Reading an antibody interface on chorismate mutase

A proline in a loop of Burkholderia chorismate mutase is the landmark of this site, and the starting antibody Fv surrounds it with aromatic side chains. All structures and binding outcomes here are computed predictions, and none comes from an experiment.

Target sequence: MSLNNLRQRIDALDDEIIERLGARLDLVREVAVLKQQSATPVMQPGRVDEVKARCRARGAPLELRGEFVDALYDLIIGEACRIEYEAMSGNE

Starting antibody: VH: QVQLVQSGAEVKKPGASVKVSCKAFGYTFTKHFMHWVRQAPGQGLEWVGWINTDSGGTNYAQKFQGRVTMTRDTSISTAYMELSRLRSDDTAVYYCARSSPRSAAMEIWGQGTMVTVSS VL: DIQMTQSPSSVSASVGDRVTIACRASESVYMGLNWYQQRPGKAPQLLIYADSYLQSGVPSRFSGSGSGTDFTLTINSLQPEDFATYYCQQDWSSPYTFGGGTKLEIK

H: and L: mark the antibody's heavy and light chains, and target residues have no prefix. Numbering is sequential along each chain. The proline is P45, enclosed by H:F33, H:H35, H:W50, H:A104 and L:Y96. Nearby, the light chain lies along a helical stretch from D74 to S89. Each design is built on the best so far, called the baseline, and compared with it.

1. H:R102, in CDR-H3, rests against M88. What does H:R102K do? Result: Predicted binding is improved, and this design becomes the baseline. Lysine keeps the M88 contact and makes a backbone hydrogen bond to V42, a role previously held by H:P101. The charge is the same, so the slimmer tip may be what helps the loop settle.

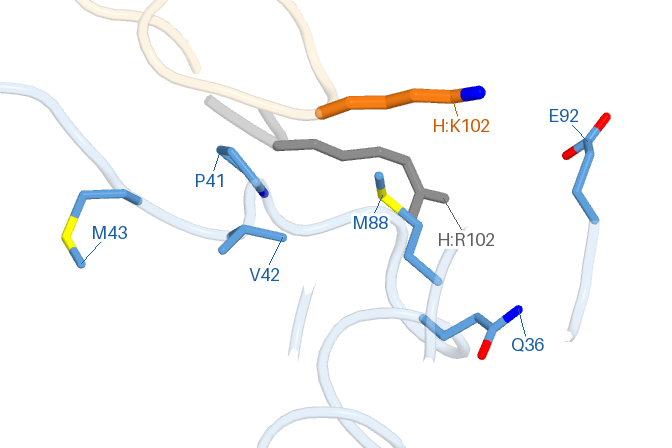
H:R102K, with the old side chain gray, the new one orange, and target residues including V42, M88 and E92 blue. Here and below, any dashes link polar atoms that lie close in one sampled model; some don't hold up in repeat predictions, and the text doesn't count them.

2. In CDR-L1, L:Y30 lies against D74, L75 and G78. How does L:Y30I fare? Result: The mutation is predicted to impair binding severely. No reliable binding arrangement emerges, so its contacts cannot be read. Isoleucine branches right beside the backbone, which may be awkward in this loop.

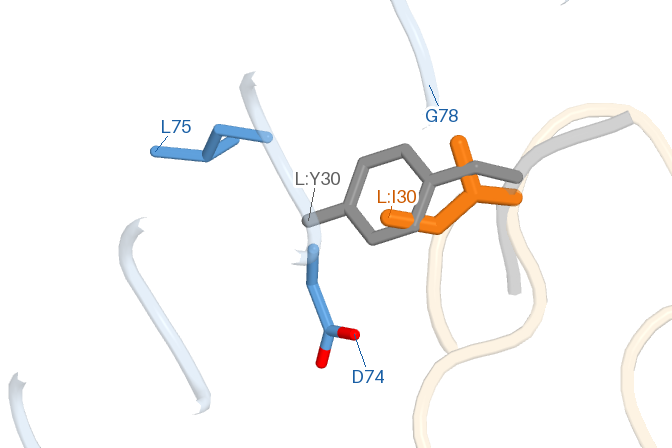
L:Y30I beside target D74, L75 and G78.

3. H:F33 in CDR-H1 touches P45, and L:S93 in CDR-L3 hydrogen-bonds to D49. What follows from H:F33H + L:S93D? Result: Predicted binding is greatly reduced, and the antibody's placement is uncertain. Aspartate could repel D49, while histidine offers P45 a more polar ring. Either or both may be responsible.

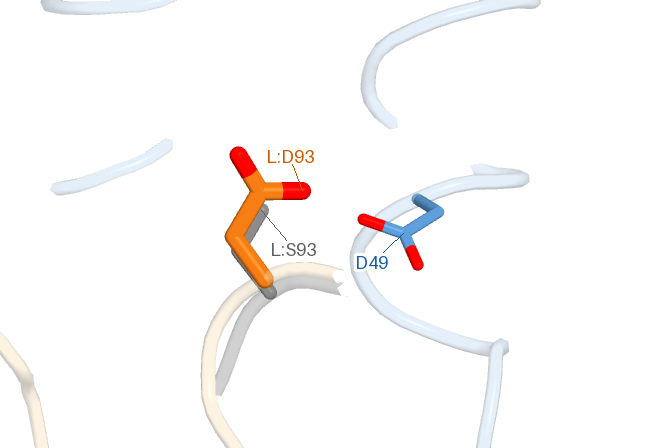
L:S93D near target D49, overlaid on the baseline pose.

4. H:A104, in CDR-H3, touches P45 and shares a backbone hydrogen bond with M43. What should we expect of H:A104Y? Result: It is expected to reduce affinity sharply, and gives no dependable model of the complex. Where two backbones approach this closely, there is probably room for a methyl group but not a ring.

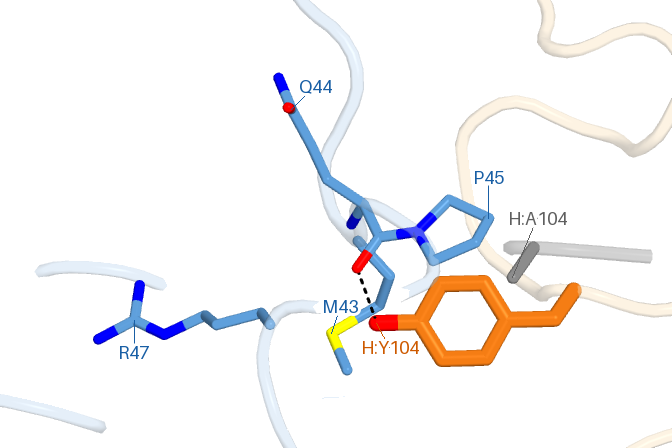
H:A104Y with target M43, Q44, P45 and R47.

5. H:P101, also in CDR-H3, only brushes A39, T40 and P41. Does H:P101Y make a difference? Result: Predicted binding is essentially unchanged, so the baseline keeps proline. Tyrosine grazes the same residues along with V42. This position seems to have space for a ring but little for it to grip.

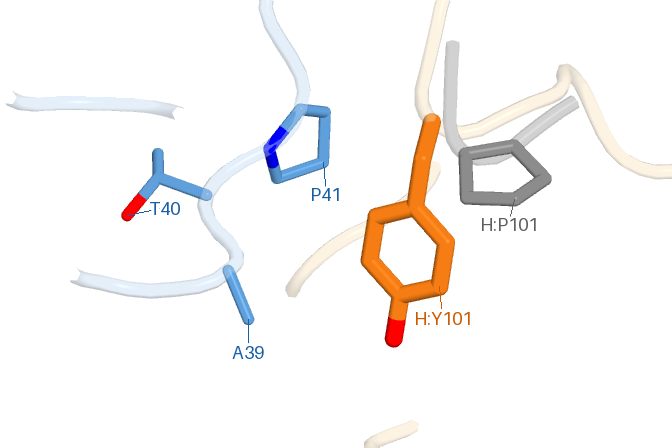
H:P101Y beside target A39, T40 and P41.

6. H:S103 in CDR-H3 contacts Y85, while L:M31 in CDR-L1 lies across C81, R82 and Y85. What happens with H:S103N + L:M31L? Result: Predicted binding is much reduced, with no trustworthy pose. Asparagine may crowd Y85, or branched leucine may follow the helix less well than flexible methionine. The pair does not separate these possibilities.

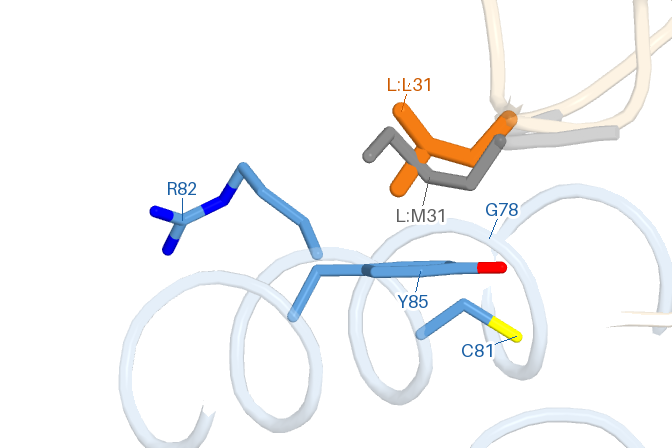
L:M31L with target G78, C81, R82 and Y85.

7. H:S100 in CDR-H3 makes only glancing contact with P41. What is the effect of H:S100I? Result: A large loss of affinity is expected, and the complex is poorly defined. So faint a contact hardly explains this. Perhaps the loop needs a small residue here to hold its shape.

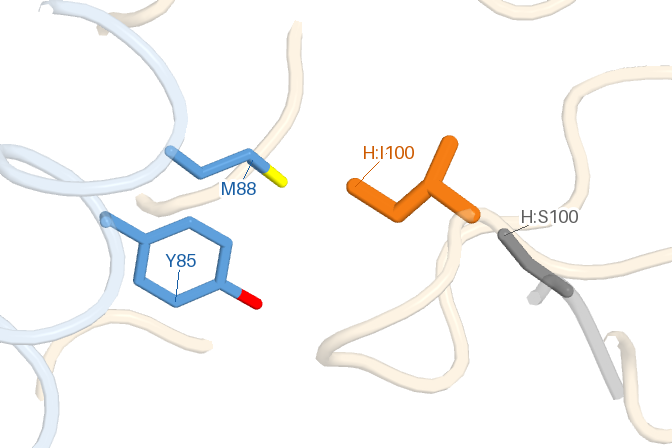
H:S100I with target Y85 and M88.

8. L:M31 meets C81, R82 and Y85. In CDR-L3, L:W92 covers V48, D74, I77 and G78 and hydrogen-bonds to D74. How does L:M31E + L:W92V compare? Result: Together they are predicted to impair binding heavily, leaving the docking unresolved. Valine lacks tryptophan's broad face and side-chain hydrogen-bond donor, and glutamate may be costly to bury even near R82. Neither mutation can be singled out.

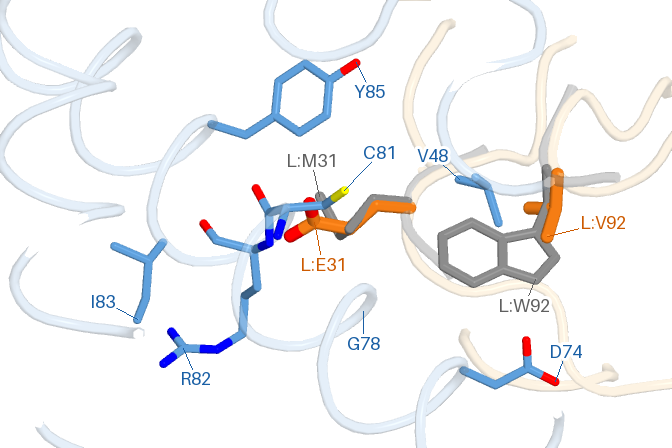
L:M31E + L:W92V overlaid on the baseline pose, with target residues including V48, D74, C81, R82 and Y85.

9. Return to H:S100 and its light touch on P41. What about H:S100Y? Result: Predicted binding is again greatly reduced, and the antibody cannot be placed reliably. Tyrosine retains a hydroxyl but carries it on a large ring, which supports the idea that space is limited.

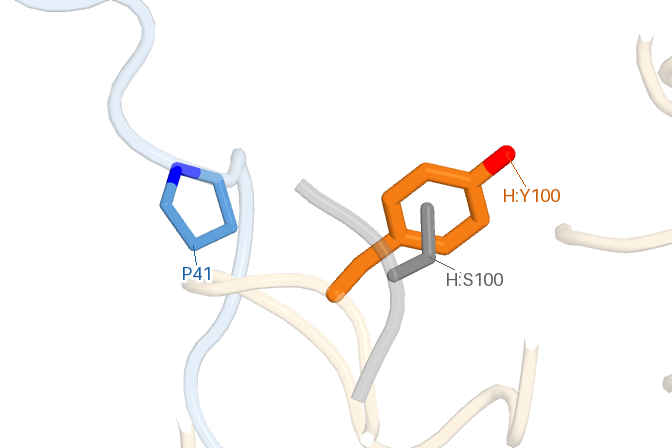
H:S100Y near target P41, overlaid on the baseline pose.

10. L:Y53 in CDR-L2 leans on Y85 and S89. Where does L:Y53M lead? Result: It is expected to reduce affinity. Methionine loses the Y85 contact and merely skims M88 and S89. A flat ring is probably the better partner for the target's tyrosine.

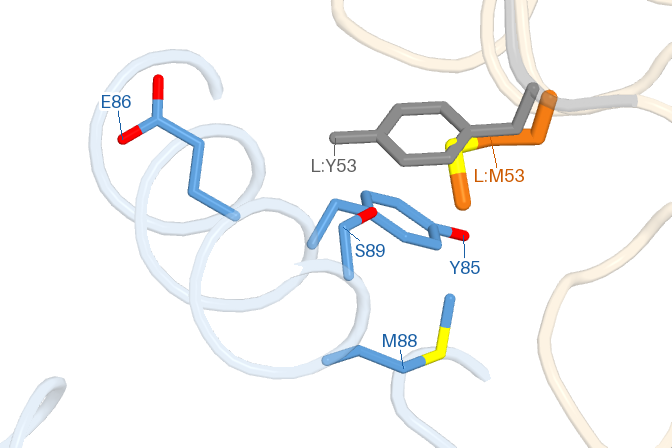
L:Y53M with target Y85, E86, M88 and S89.

11. H:W50 in CDR-H2 covers P45 and G46, and H:K102 touches M88 while bonding to the V42 backbone. What comes of H:W50L + H:K102Y? Result: Predicted binding is steeply reduced, and no clear pose is found. Leucine may leave a gap in the aromatic wall around P45, while tyrosine removes a positive charge. Their separate effects are unknown.

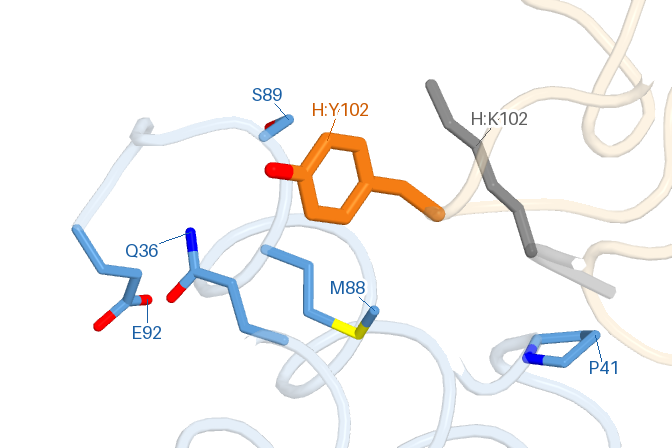
H:K102Y with target residues including P41, M88 and E92.

12. L:Y30 still sits against D74, L75 and G78. What does L:Y30T bring? Result: This mutation is predicted to impair binding strongly, and the bound geometry is uncertain. Threonine is smaller and more polar than isoleucine but also branches at the beta carbon, so that shared shape may be the problem.

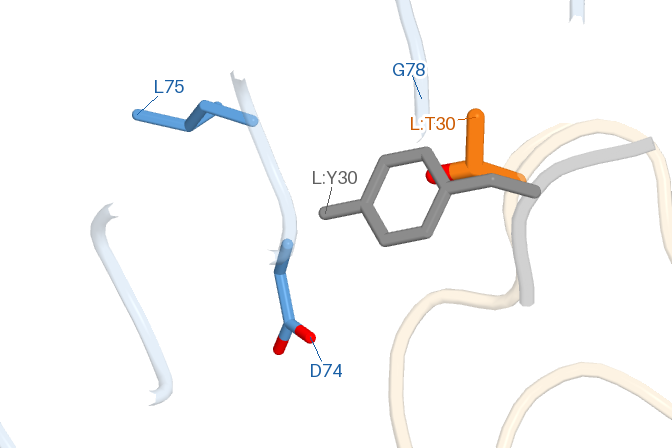
L:Y30T beside target D74, L75 and G78.

13. H:P101 remains loosely in touch with A39, T40 and P41. How does H:P101D behave? Result: Predicted binding is greatly improved, and the mutation joins the baseline. Aspartate brushes the same residues, so its own contacts do not explain the gain. Neighbouring H:K102 now forms a salt bridge with E92, which suggests an indirect effect on the loop.

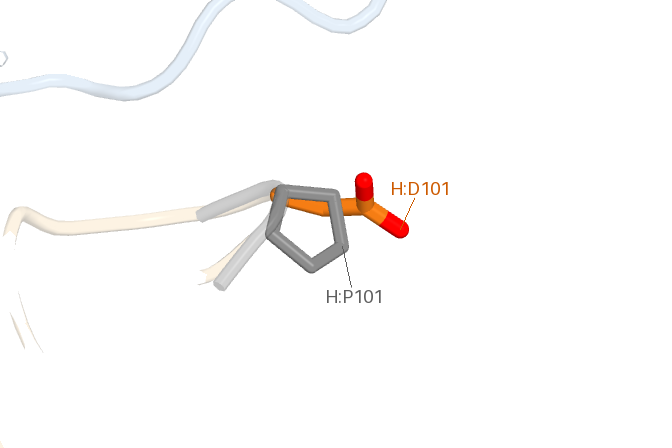
H:P101D, with no target residue near enough to draw.

14. H:K102 engages V42, M88 and E92, while L:S94 in CDR-L3 makes a backbone hydrogen bond to D49. What is the verdict on H:K102L + L:S94R? Result: The pair is expected to reduce affinity drastically, and yields no convincing complex. Leucine cannot form the salt bridge, and arginine might disturb CDR-L3 despite complementing the charge of D49. Either could account for the loss.

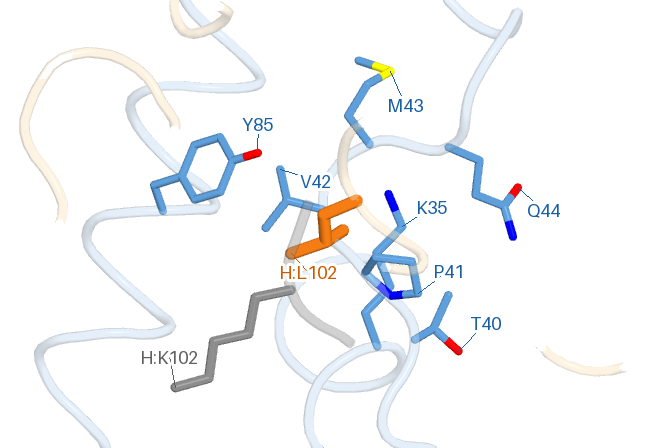
H:K102L overlaid on the baseline pose, with target residues including P41, V42 and M43.

15. H:G57 in CDR-H2 has no lasting contact with the target. Does H:G57E matter? Result: Predicted binding is about the same, and the baseline keeps glycine. Glutamate finds no steady partner either, presumably because it lies outside the interface.

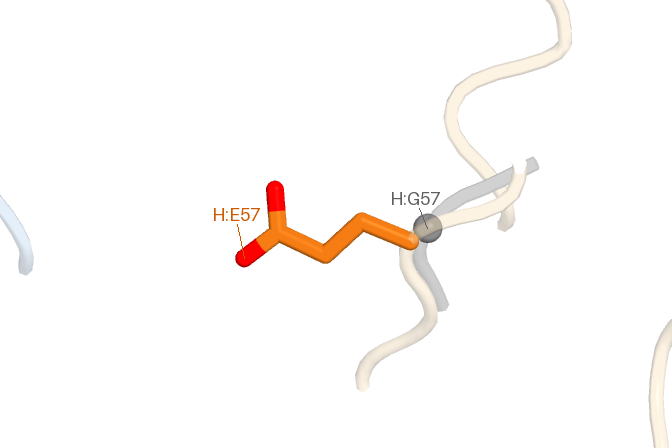
H:G57E, with no target residue within drawing range.

16. H:S100 continues to graze P41. What would you predict for H:S100T? Result: Predicted binding is greatly reduced, although threonine keeps the same faint contact. The interface offers no explanation. Taken with isoleucine and tyrosine, this suggests that even an extra methyl group strains the loop.

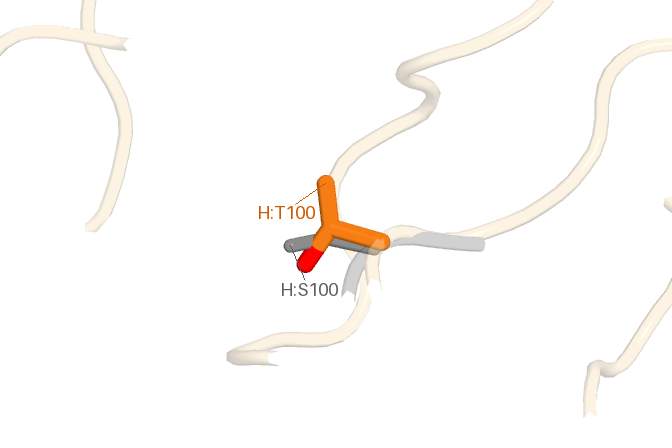
H:S100T, with no target residue close enough to show.

17. H:D101 lightly touches A39, T40 and P41. What changes with H:D101G? Result: It is predicted to impair binding, so aspartate stays. Glycine makes the same slight contacts. Losing the charge or loosening the backbone could matter, and simply removing proline seems insufficient to explain aspartate's full advantage.

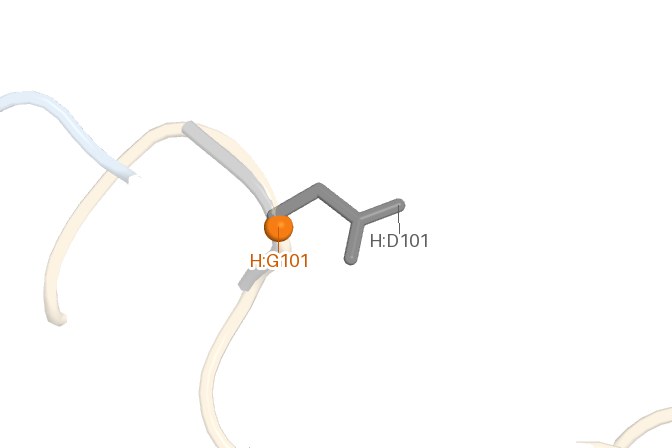
H:D101G, with no target residue near enough to appear.

18. H:S99 in CDR-H3 just reaches P45, and L:Y30 rests on D74, L75 and G78. How does H:S99T + L:Y30A turn out? Result: The pair is expected to enhance affinity and becomes the baseline. Threonine now presses against P45, while alanine only skims D74 and G78. Elsewhere, H:A104 gains contact with Q44, L:M31 with G78, and L:W92 with C81. A small, unbranched residue may let the light chain settle closer, or threonine may outweigh a cost of losing tyrosine. Neither mutation is tested alone.

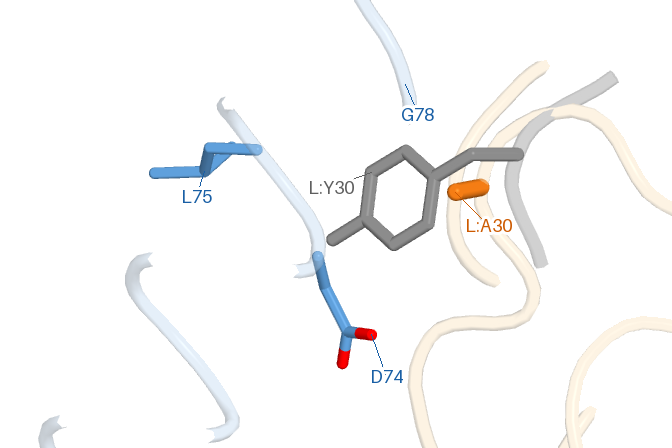
L:Y30A beside target D74, L75 and G78.

The best design overall carries H:S99T + H:P101D + H:R102K + L:Y30A. Its predicted binding is greatly improved over the start, and its interface is modelled with confidence.

Final antibody: VH: QVQLVQSGAEVKKPGASVKVSCKAFGYTFTKHFMHWVRQAPGQGLEWVGWINTDSGGTNYAQKFQGRVTMTRDTSISTAYMELSRLRSDDTAVYYCARTSDKSAAMEIWGQGTMVTVSS VL: DIQMTQSPSSVSASVGDRVTIACRASESVAMGLNWYQQRPGKAPQLLIYADSYLQSGVPSRFSGSGSGTDFTLTINSLQPEDFATYYCQQDWSSPYTFGGGTKLEIK

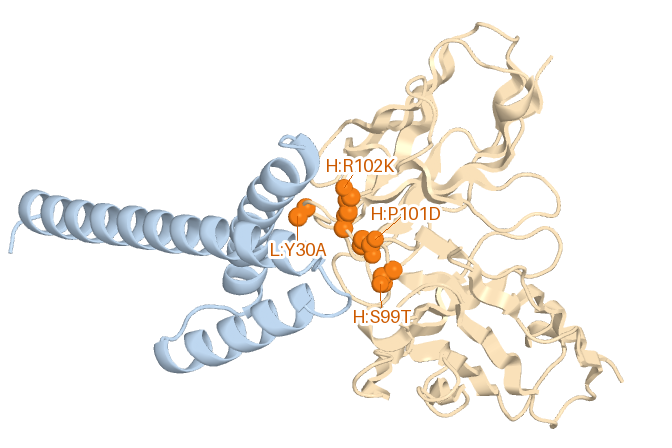
The final complex, with the target pale blue, the antibody pale orange, and side chains that differ from the start as orange spheres.

What, then, does this target want from a binder? Around P45, the predictions favor an aromatic enclosure of H:F33, H:H35, H:W50 and L:Y96, completed by compact H:T99 and H:A104. Hydrogen bonds hold the target backbone at V42, M43 and G46, and L:S94 bonds to D49. In CDR-H3, they favor serine at H:100, aspartate at H:101, and lysine at H:102 within reach of E92.

Along the helix, the favored design has a broad tryptophan at L:92, a flexible methionine at L:31, and an aromatic ring at L:53, which joins L:Y49, L:A50 and H:S103 around Y85. Several of these positions change only in pairs or not at all, so their individual needs are less certain.

The predictions argue against enlarging H:S100, putting a bulky ring at H:104, or trading the ring at L:53 for methionine. They also disfavor beta-branched residues at L:30, where alanine is accommodated, at least alongside H:T99. More tentatively, avoid an acidic side chain facing D49.